The target is a SpoIIAA-like protein from Pontibacter, and the sequence shown may be only one domain of it. The binder is a minibinder of 88 residues.

Target sequence: MVYFYSDYLQMEYYSAQRVLISQWYASCNSLQYRNALIKFLRLTRDLGIKYAVNDQRLLPSLSEDDLNWTLDVYLRSFCEAPLQRFAIVNPFDAEASRQTKSILHNKHHQVPFETHIFEDLTSAYDWLLNGNAK

Starting binder sequence: MSKKEIIHKIQVKGLDLEFRAEILALKVIKAKKVKQEDIKEILELFSKALKLYEKLKELGVDIKEIEKEARKVEKKIIKAIEKAEKQQ

Folding the sequences together gives this model.
Amino acid sequence: MVYFYSDYLQMEYYSAQRVLISQWYASCNSLQYRNALIKFLRLTRDLGIKYAVNDQRLLPSLSEDDLNWTLDVYLRSFCEAPLQRFAIVNPFDAEASRQTKSILHNKHHQVPFETHIFEDLTSAYDWLLNGNAK
Amino acid sequence: MSKKEIIHKIQVKGLDLEFRAEILALKVIKAKKVKQEDIKEILELFSKALKLYEKLKELGVDIKEIEKEARKVEKKIIKAIEKAEKQQ
Repeated sequence: MVYFYSDYLQMEYYSAQRVLISQWYASCNSLQYRNALIKFLRLTRDLGIKYAVNDQRLLPSLSEDDLNWTLDVYLRSFCEAPLQRFAIVNPFDAEASRQTKSILHNKHHQVPFETHIFEDLTSAYDWLLNGNAK
Repeated sequence: MSKKEIIHKIQVKGLDLEFRAEILALKVIKAKKVKQEDIKEILELFSKALKLYEKLKELGVDIKEIEKEARKVEKKIIKAIEKAEKQQ
């Protein structure tokens, strides 16, 4: 079921596989970015989502304000999501990739579920279903 | 600053205040013991968000979707308040 659809992001829940797939297609403004992240959290909580992937290959680097909001406001709540496995498909943009790693490996907020960064969606999806981190 | 830029900043600030009220309300619902300072902070954050939404309406922005999401957050806040009252 598609829970969010736009020019910049799609969120689809595959109930048979119990996987939420979020695919970023383009840049967006701060309102769009923050609203999308908040919607993601609400979905994981409302549906009891255990497995999710963010495909961030086309997501550009965040502004300083949005990066700080993510680290200082959002990440704490993200750590309380009911997730068991969370995959990211690595951004192509080098700065976006560095920001993503900084967010996931933040020493002040240890993510309590398994997280991994992949270079393609197929590998990420296989890991979500089967637990093979490679 | 253009009218569009002003509207955008108000929308972002309102969303941030509403989200912060929501996560604090959820924290209160889960806590063993309710801190009254947390209830005060929830209400202050949410009130500020609602004032910004009224400003958007005055500026001609269609706020129907914002109001719908705000009602969902309000229900969580009410649960937090009810827990605080039962603790007394």

The site on the target is built mostly from helices. Its greasy part includes L31, I38, L41, W69, V73 and Y74. Around these lie several positive residues, R34, K39, R42, R45 and R76, with the acidic E80 at one edge and N29 in a nearby loop. A binder here must cover an oily surface and also answer a good deal of positive charge.

The starting binder does most of this with its first helix. Its H8, Q11, V12 and L15 lie along the target's L31 and its neighbors, and F19 fills the pocket formed by I38, L41, W69, V73 and Y74. Binder D16 hydrogen-bonds to target W69, while binder E18 and E22 both form salt bridges with target R42. Further along, L26 rests against R45. The third helix adds E69, which also pairs with R42. The structures and the changes in binding described here are all a computer model's predictions; none has been measured.

The first mutant combines Q to R at position 11, L to I at position 15 and E to M at position 18. With these mutations in place, predicted binding to the target is far weaker than for the baseline, which stays as it was. In the baseline, Q11 covers target L31, L15 lies against L31, R34, N35 and I38, and E18 pairs with R42. The model finds no placement for the mutant that it trusts, so the new contacts are unknown. The loss of a negative charge facing R42 may contribute, but the three mutations cannot be separated.

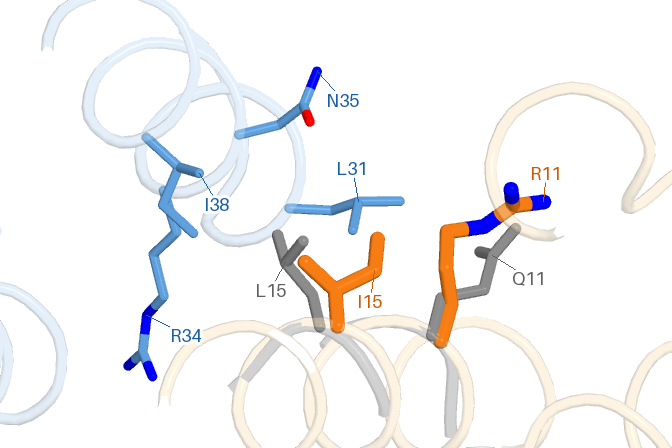
Binder mutations Q11R and L15I, laid onto the earlier design's pose, with the old side chains in gray, the new ones in orange and target residues L31, R34, N35 and I38 in blue. Only one of the repeated predictions is pictured each time, with dashes for its possible hydrogen bonds; the discussion ignores those that don't recur across predictions.

The next mutant changes K to R at position 27, near the end of the first helix's contact with the target. This mutant is predicted to bind the target far more tightly, and it becomes the new baseline. The original lysine makes no steady contact. The arginine lies against target R76 and E80 and forms a salt bridge with E80, although it also sits close to the like charge of R76. Both side chains are positive, so charge alone does not explain the gain; arginine's larger charged group probably makes the better partner here.

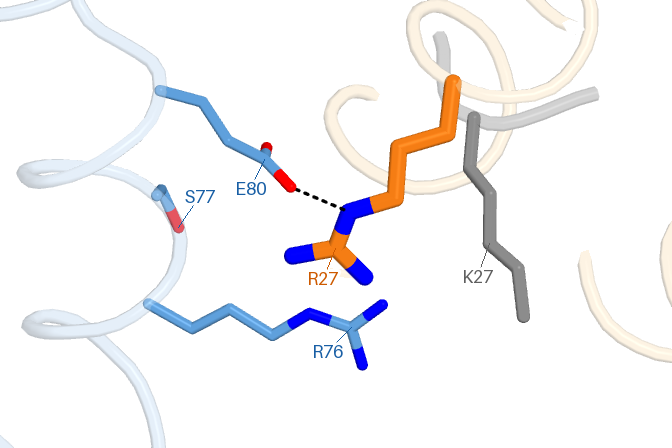
Binder mutation K27R beside target residues R76, S77 and E80.

Now E changes to S at position 22. If tested, this mutant is expected to come out far behind the baseline, so the mutation is not kept. Binder E22 forms a salt bridge with target R42, and serine, being small and uncharged, cannot replace it. The model gives no reliable placement for the mutant, but the missing charge is a likely reason for the loss.

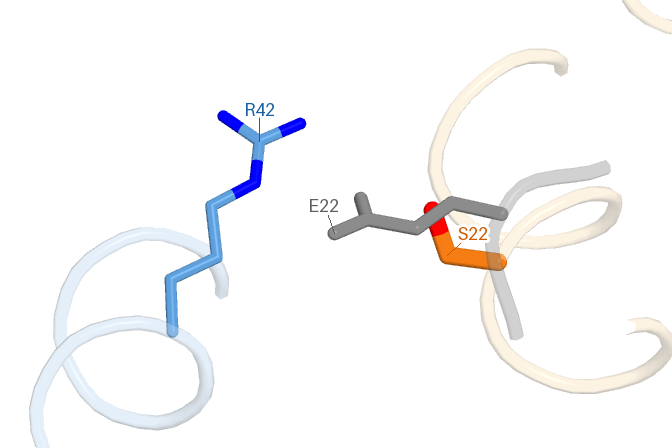
Binder mutation E22S, laid onto the earlier design's pose, beside target residue R42.

At the same position, E to D keeps the negative charge on a shorter side chain. The E22D form is predicted to grip the target less tightly, a plain loss rather than a large one, and the baseline stands. The aspartate still forms the salt bridge with target R42. Elsewhere, binder R27 no longer lies against E80. The shorter acid may fit less well here, though the contacts only partly account for the result.

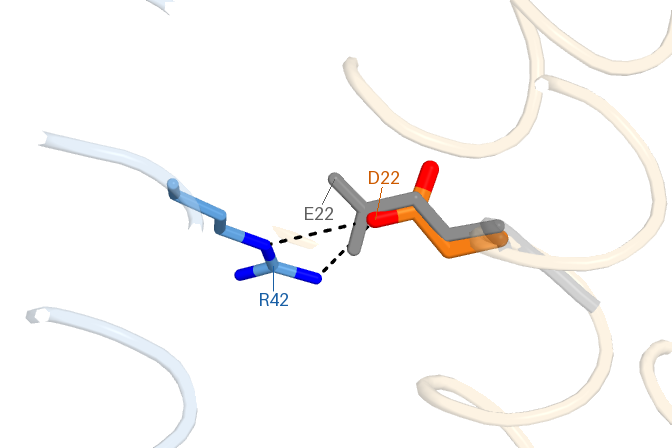
Binder mutation E22D beside target residue R42.

Another mutant joins E to K at position 22, R to Y at position 27 and E to T at position 69. For this combination the model expects binding to fall by a large margin, and the baseline is unchanged. Two acids that pair with target R42 are gone, as is the arginine that pairs with E80. No dependable pose emerges to show what replaces them. A lysine at position 22 would probably repel R42, but its share of the loss cannot be told from that of the other two mutations.

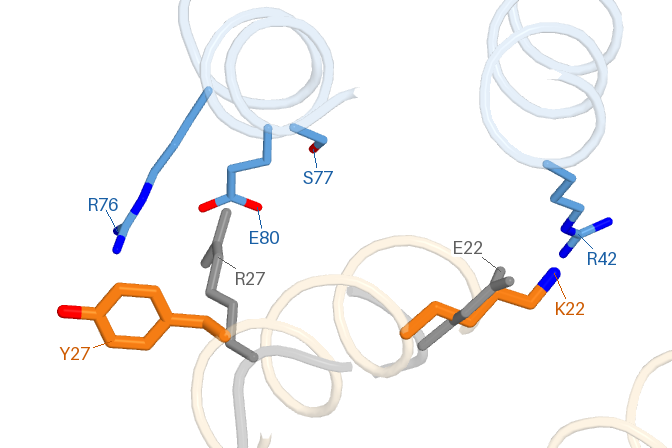
Binder mutations E22K and R27Y, laid onto the earlier design's pose, beside target residues R42, R76, S77 and E80.

The next combination is I to K at position 23, L to W at position 26 and V to Q at position 73, all in the binder. This mutant likely ranks far below the baseline as a predicted binder, and none of its mutations is carried forward. In the baseline, I23 lies against target S77, L26 against R45, and the binder's own V73 only grazes R42. The mutant's pose is too uncertain to read. One plausible problem is the lysine, which would bring another positive charge to a region that already holds R45 and R76.

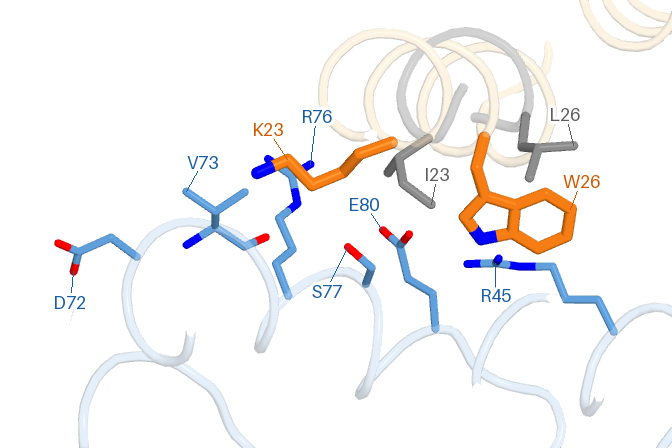
Binder mutations I23K and L26W, laid onto the earlier design's pose, beside target residues R45, D72, V73, R76, S77 and E80.

Here H changes to F at position 8, and K changes to E at both 68 and 72. With the three mutations in place, predicted binding is far weaker than for the baseline, which is retained. Binder H8 lies against target N29 and L31 near the start of the first helix, while K68 and K72, on the third, make no steady contact with the target. Since no firm placement is predicted for the mutant, the contacts do not explain the result or say which mutation matters most.

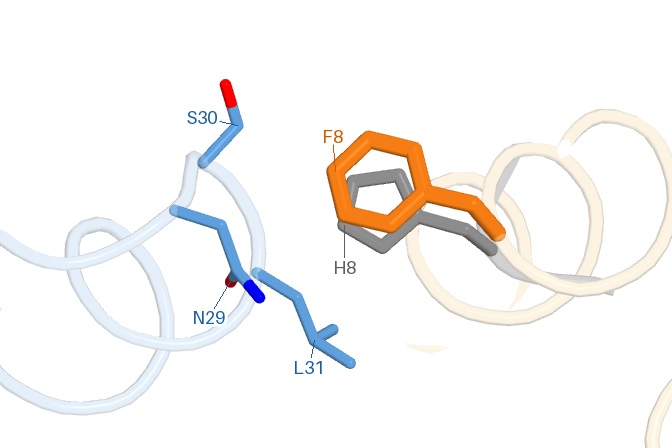
Binder mutation H8F beside target residues N29, S30 and L31.

The following mutant carries Q to K at position 11, E to D at position 69 and I to V at position 77. It is predicted to bind the target far more loosely, so the baseline remains. The direct contacts hardly change: K11 still covers target L31, D69 still pairs with R42, and position 77 touches nothing on the target in either form. What disappears is the packing of binder R27 on E80. That is a small change beside so large a predicted loss, and the contacts leave most of it unexplained.

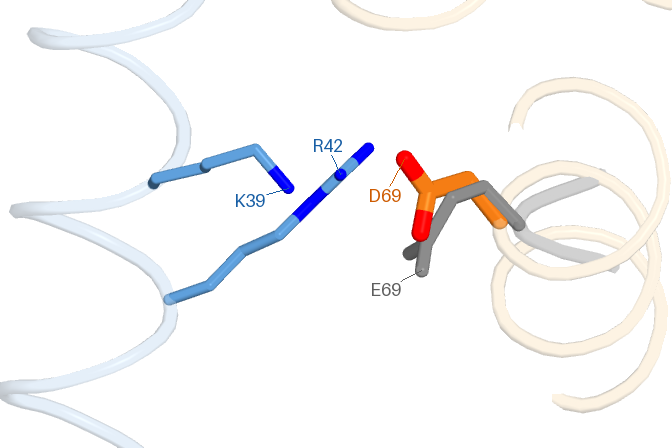
Binder mutation E69D beside target residues K39 and R42.

This mutant has a single mutation, Q to K at position 11. If tested, it should come out far behind the baseline, according to the model, and the mutation is set aside. K11 still lies on target L31, but the binder's predicted pose shifts and R27 again loses its packing on E80. Glutamine is polar but neutral, whereas lysine places a full charge against a greasy leucine, which probably suits this spot poorly. The mutation is enough by itself to bring a large predicted loss.

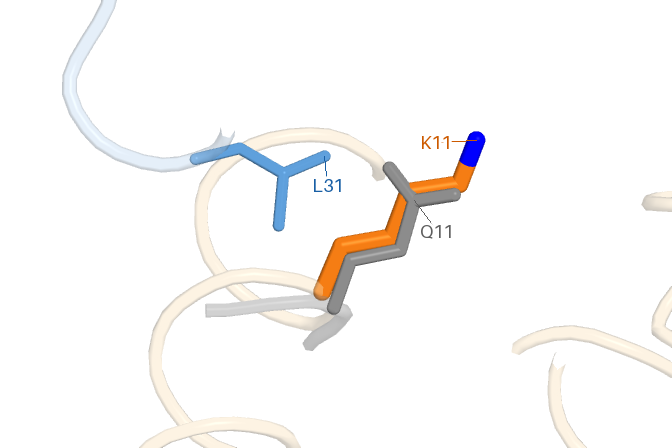
Binder mutation Q11K beside target residue L31.

At position 22, E now changes to Q. The E22Q form is predicted to grip the target far less tightly, and the baseline holds its place. Glutamine is close to glutamate in size but has no charge, so it cannot form the salt bridge with target R42. Although the mutant's pose is unclear, the result suggests that the negative charge itself matters at this position, not merely a polar side chain of the right length.

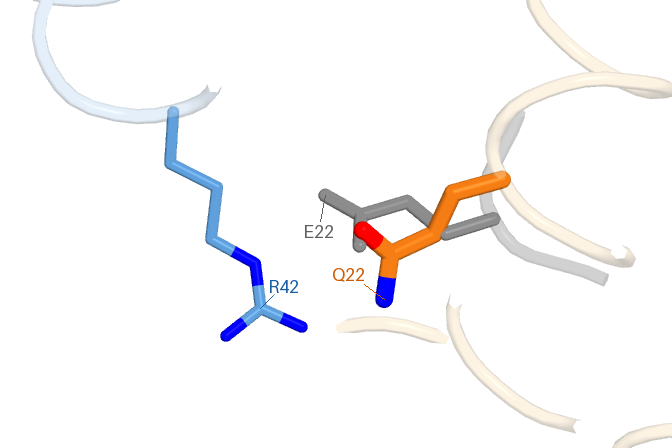
Binder mutation E22Q, laid onto the earlier design's pose, beside target residue R42.

Next come I to M at position 23, E to D at position 69 and I to V at position 77. For this mutant the model expects binding to rise, a plain gain, and all three mutations enter the new baseline. M23 keeps the isoleucine's contact with target S77 and adds one with R45. D69 keeps its salt bridge with R42 and gains another with K39. V77, like the isoleucine before it, has no steady contact. The added contacts at 23 and 69 may both help, but nothing here separates them.

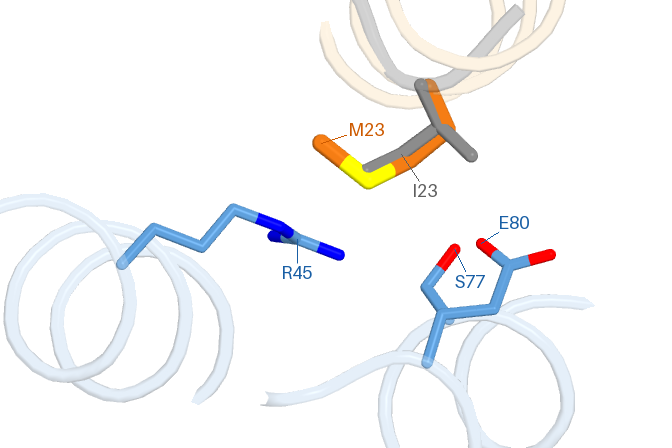
Binder mutation I23M beside target residues R45, S77 and E80.

On this baseline, V changes to S at position 12. The mutant likely ranks far below the baseline as a predicted binder, and the valine stays. V12 lies against target S30, L31 and R34, but the serine only skims L31 and R34. Binder H8 also loses its contact with N29, and R27 its packing on E80. Serine is smaller and more polar than valine, so it probably covers the greasy L31 less well.

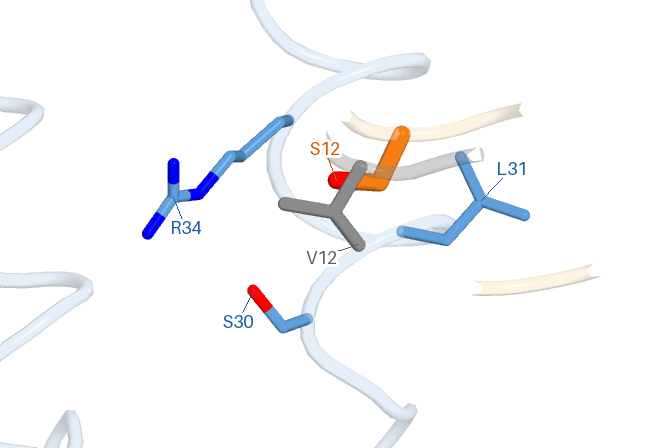
Binder mutation V12S beside target residues S30, L31 and R34.

The next mutant has Q to E at position 11, D to H at position 16 and R to K at position 27. With these in place, predicted binding is far weaker than for the baseline, which does not change. In that baseline, Q11 covers target L31 and D16 hydrogen-bonds to W69. R27 pairs with E80 and now also hydrogen-bonds to S77. The mutant has no pose clear enough to interpret. Losing the acid that bonds to W69 may hurt, but the blame cannot be divided among the three.

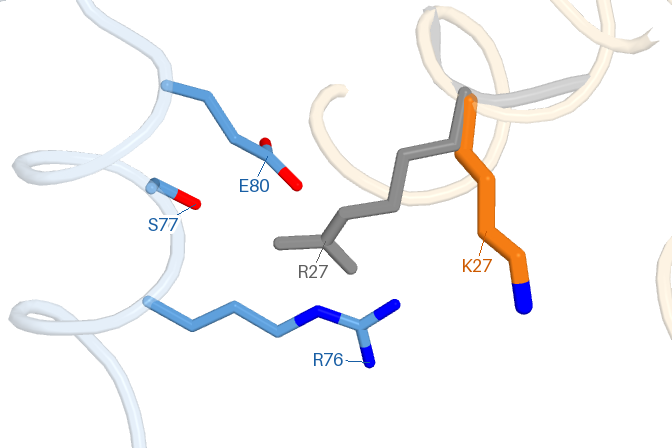
Binder mutation R27K, laid onto the earlier design's pose, beside target residues R76, S77 and E80.

Another triple mutant brings D to T at position 16, E to K at position 22 and R to F at position 27. The model has it binding the target far more loosely, and the baseline is kept. The mutations touch the hydrogen bond to target W69, the salt bridge with R42 and the arginine's contacts with R76, S77 and E80. The new arrangement cannot be read with confidence. Phenylalanine has no charge to offer E80, which is one likely cost among several.

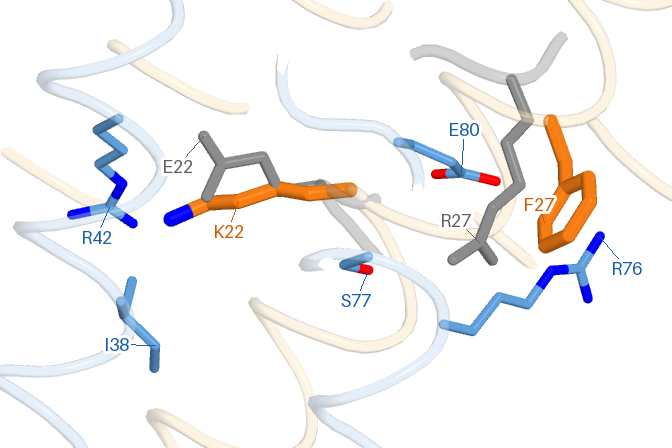
Binder mutations E22K and R27F, laid onto the earlier design's pose, beside target residues I38, R42, R76, S77 and E80.

In this mutant E becomes Y at position 18, L becomes Q at 26 and R becomes W at 27. If tested, it is expected to fall far behind the baseline, so the design is unchanged. This time the new contacts are visible. Y18 only brushes target R42, Q26 trades packing on R45 for a hydrogen bond, and W27 lies on R76 and hydrogen-bonds to E80. Binder D69 also loses its salt bridge with K39. The new hydrogen bonds probably do not make up for the lost charge pairs, though no single mutation can be held responsible.

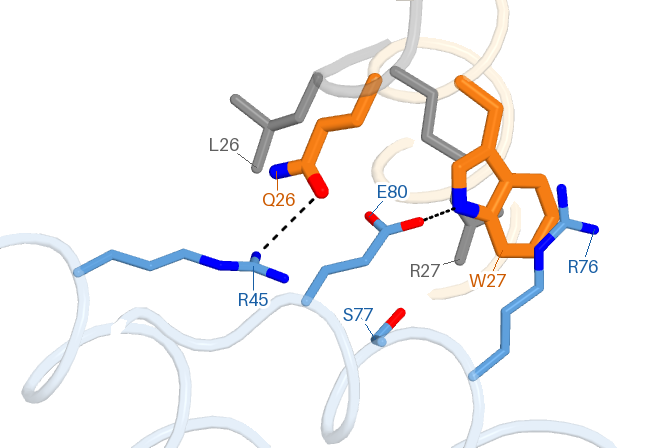
Binder mutations L26Q and R27W beside target residues R45, R76, S77 and E80.

Here R returns to K at position 27, with nothing else altered. The R27K form is predicted to grip the target far less tightly, and arginine is retained. The lysine makes no steady contact, so the packing on target R76 and E80, the hydrogen bond to S77 and the salt bridge with E80 all vanish. Binder H8 also loses its contact with L31. A positive charge alone is evidently not enough in the model; the larger arginine seems to be needed to engage this edge.

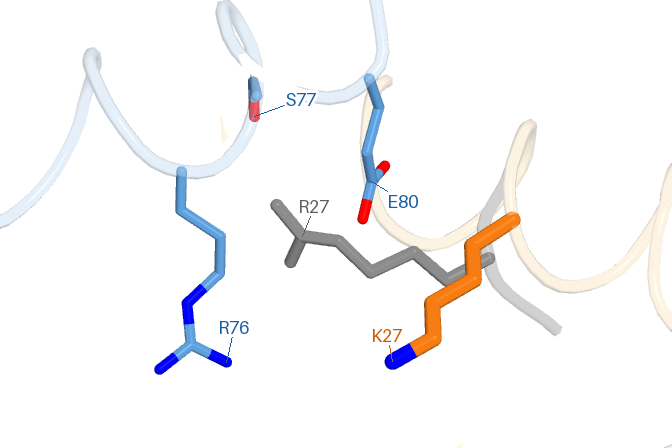
Binder mutation R27K beside target residues R76, S77 and E80.

The next mutant combines V to A at position 12, F to L at position 19 and E to D at position 22. For it, the model expects binding to fall steeply, and the baseline is not replaced. V12 covers target S30, L31 and R34, F19 fills the pocket of I38, L41, W69, V73 and Y74, and E22 pairs with R42. No trustworthy pose shows how the new side chains sit. Alanine and leucine are smaller than the residues they replace, so poorer filling of the greasy surface is a reasonable guess, with the shares unresolved.

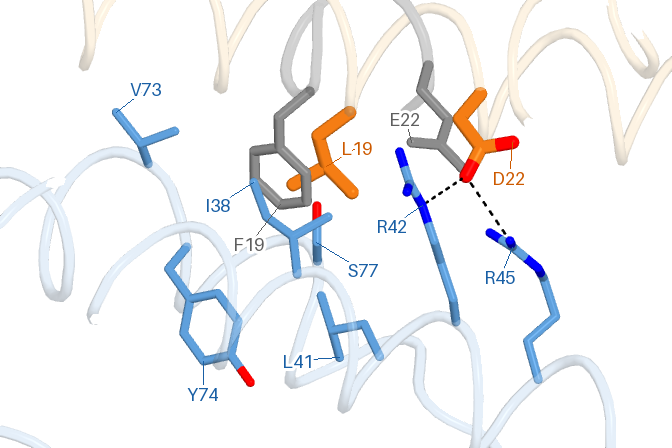
Binder mutations F19L and E22D beside target residues I38, L41, R42, R45, V73, Y74 and S77.

The best design overall is therefore the baseline carrying K27R, I23M, E69D and I77V, and it is predicted to bind far more tightly than the starting binder.

Best binder sequence: MSKKEIIHKIQVKGLDLEFRAEMLALRVIKAKKVKQEDIKEILELFSKALKLYEKLKELGVDIKEIEKDARKVEKKVIKAIEKAEKQQ

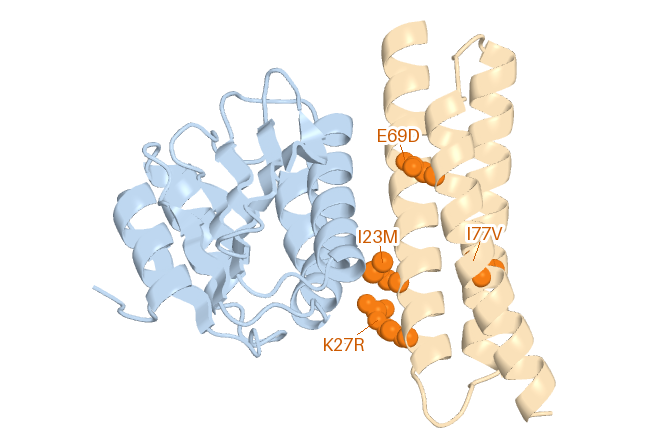
The whole complex of the best design, with the target in pale blue, the binder in pale orange and the side chains that differ from the start as orange spheres.

Taken together, the predictions favor a binder whose first helix presents a greasy face flanked by well-placed charges. At position 12 they favor valine over the smaller, polar serine against target L31. F19 fills the main greasy pocket and L15 lies beside it; both look worth keeping, although each was changed only along with other residues. Position 11 also faces L31 and favors a neutral side chain: lysine alone brings a large predicted loss, and arginine and glutamate appear only in combinations that fare badly.

Opposite target R42, the binder wants negative charge. Position 22 gives the clearest case, with glutamate best, aspartate weaker, and neutral serine or glutamine much worse. E18 and an acid at position 69 serve the same arginine, and D69 can also reach K39, but their separate worth is untested. The same caution applies to D16 and its hydrogen bond to W69.

At position 27, near target E80, the predictions clearly favor arginine over lysine, and the aromatic replacements appear only in mutants that do poorly. Methionine at 23 belongs to an improved combination and touches both R45 and S77, so it is a sensible choice, not a proven cause. The main things to avoid are a charge pressed against L31, loss of the acid facing R42, and the assumption that any positive residue can do the work of R27.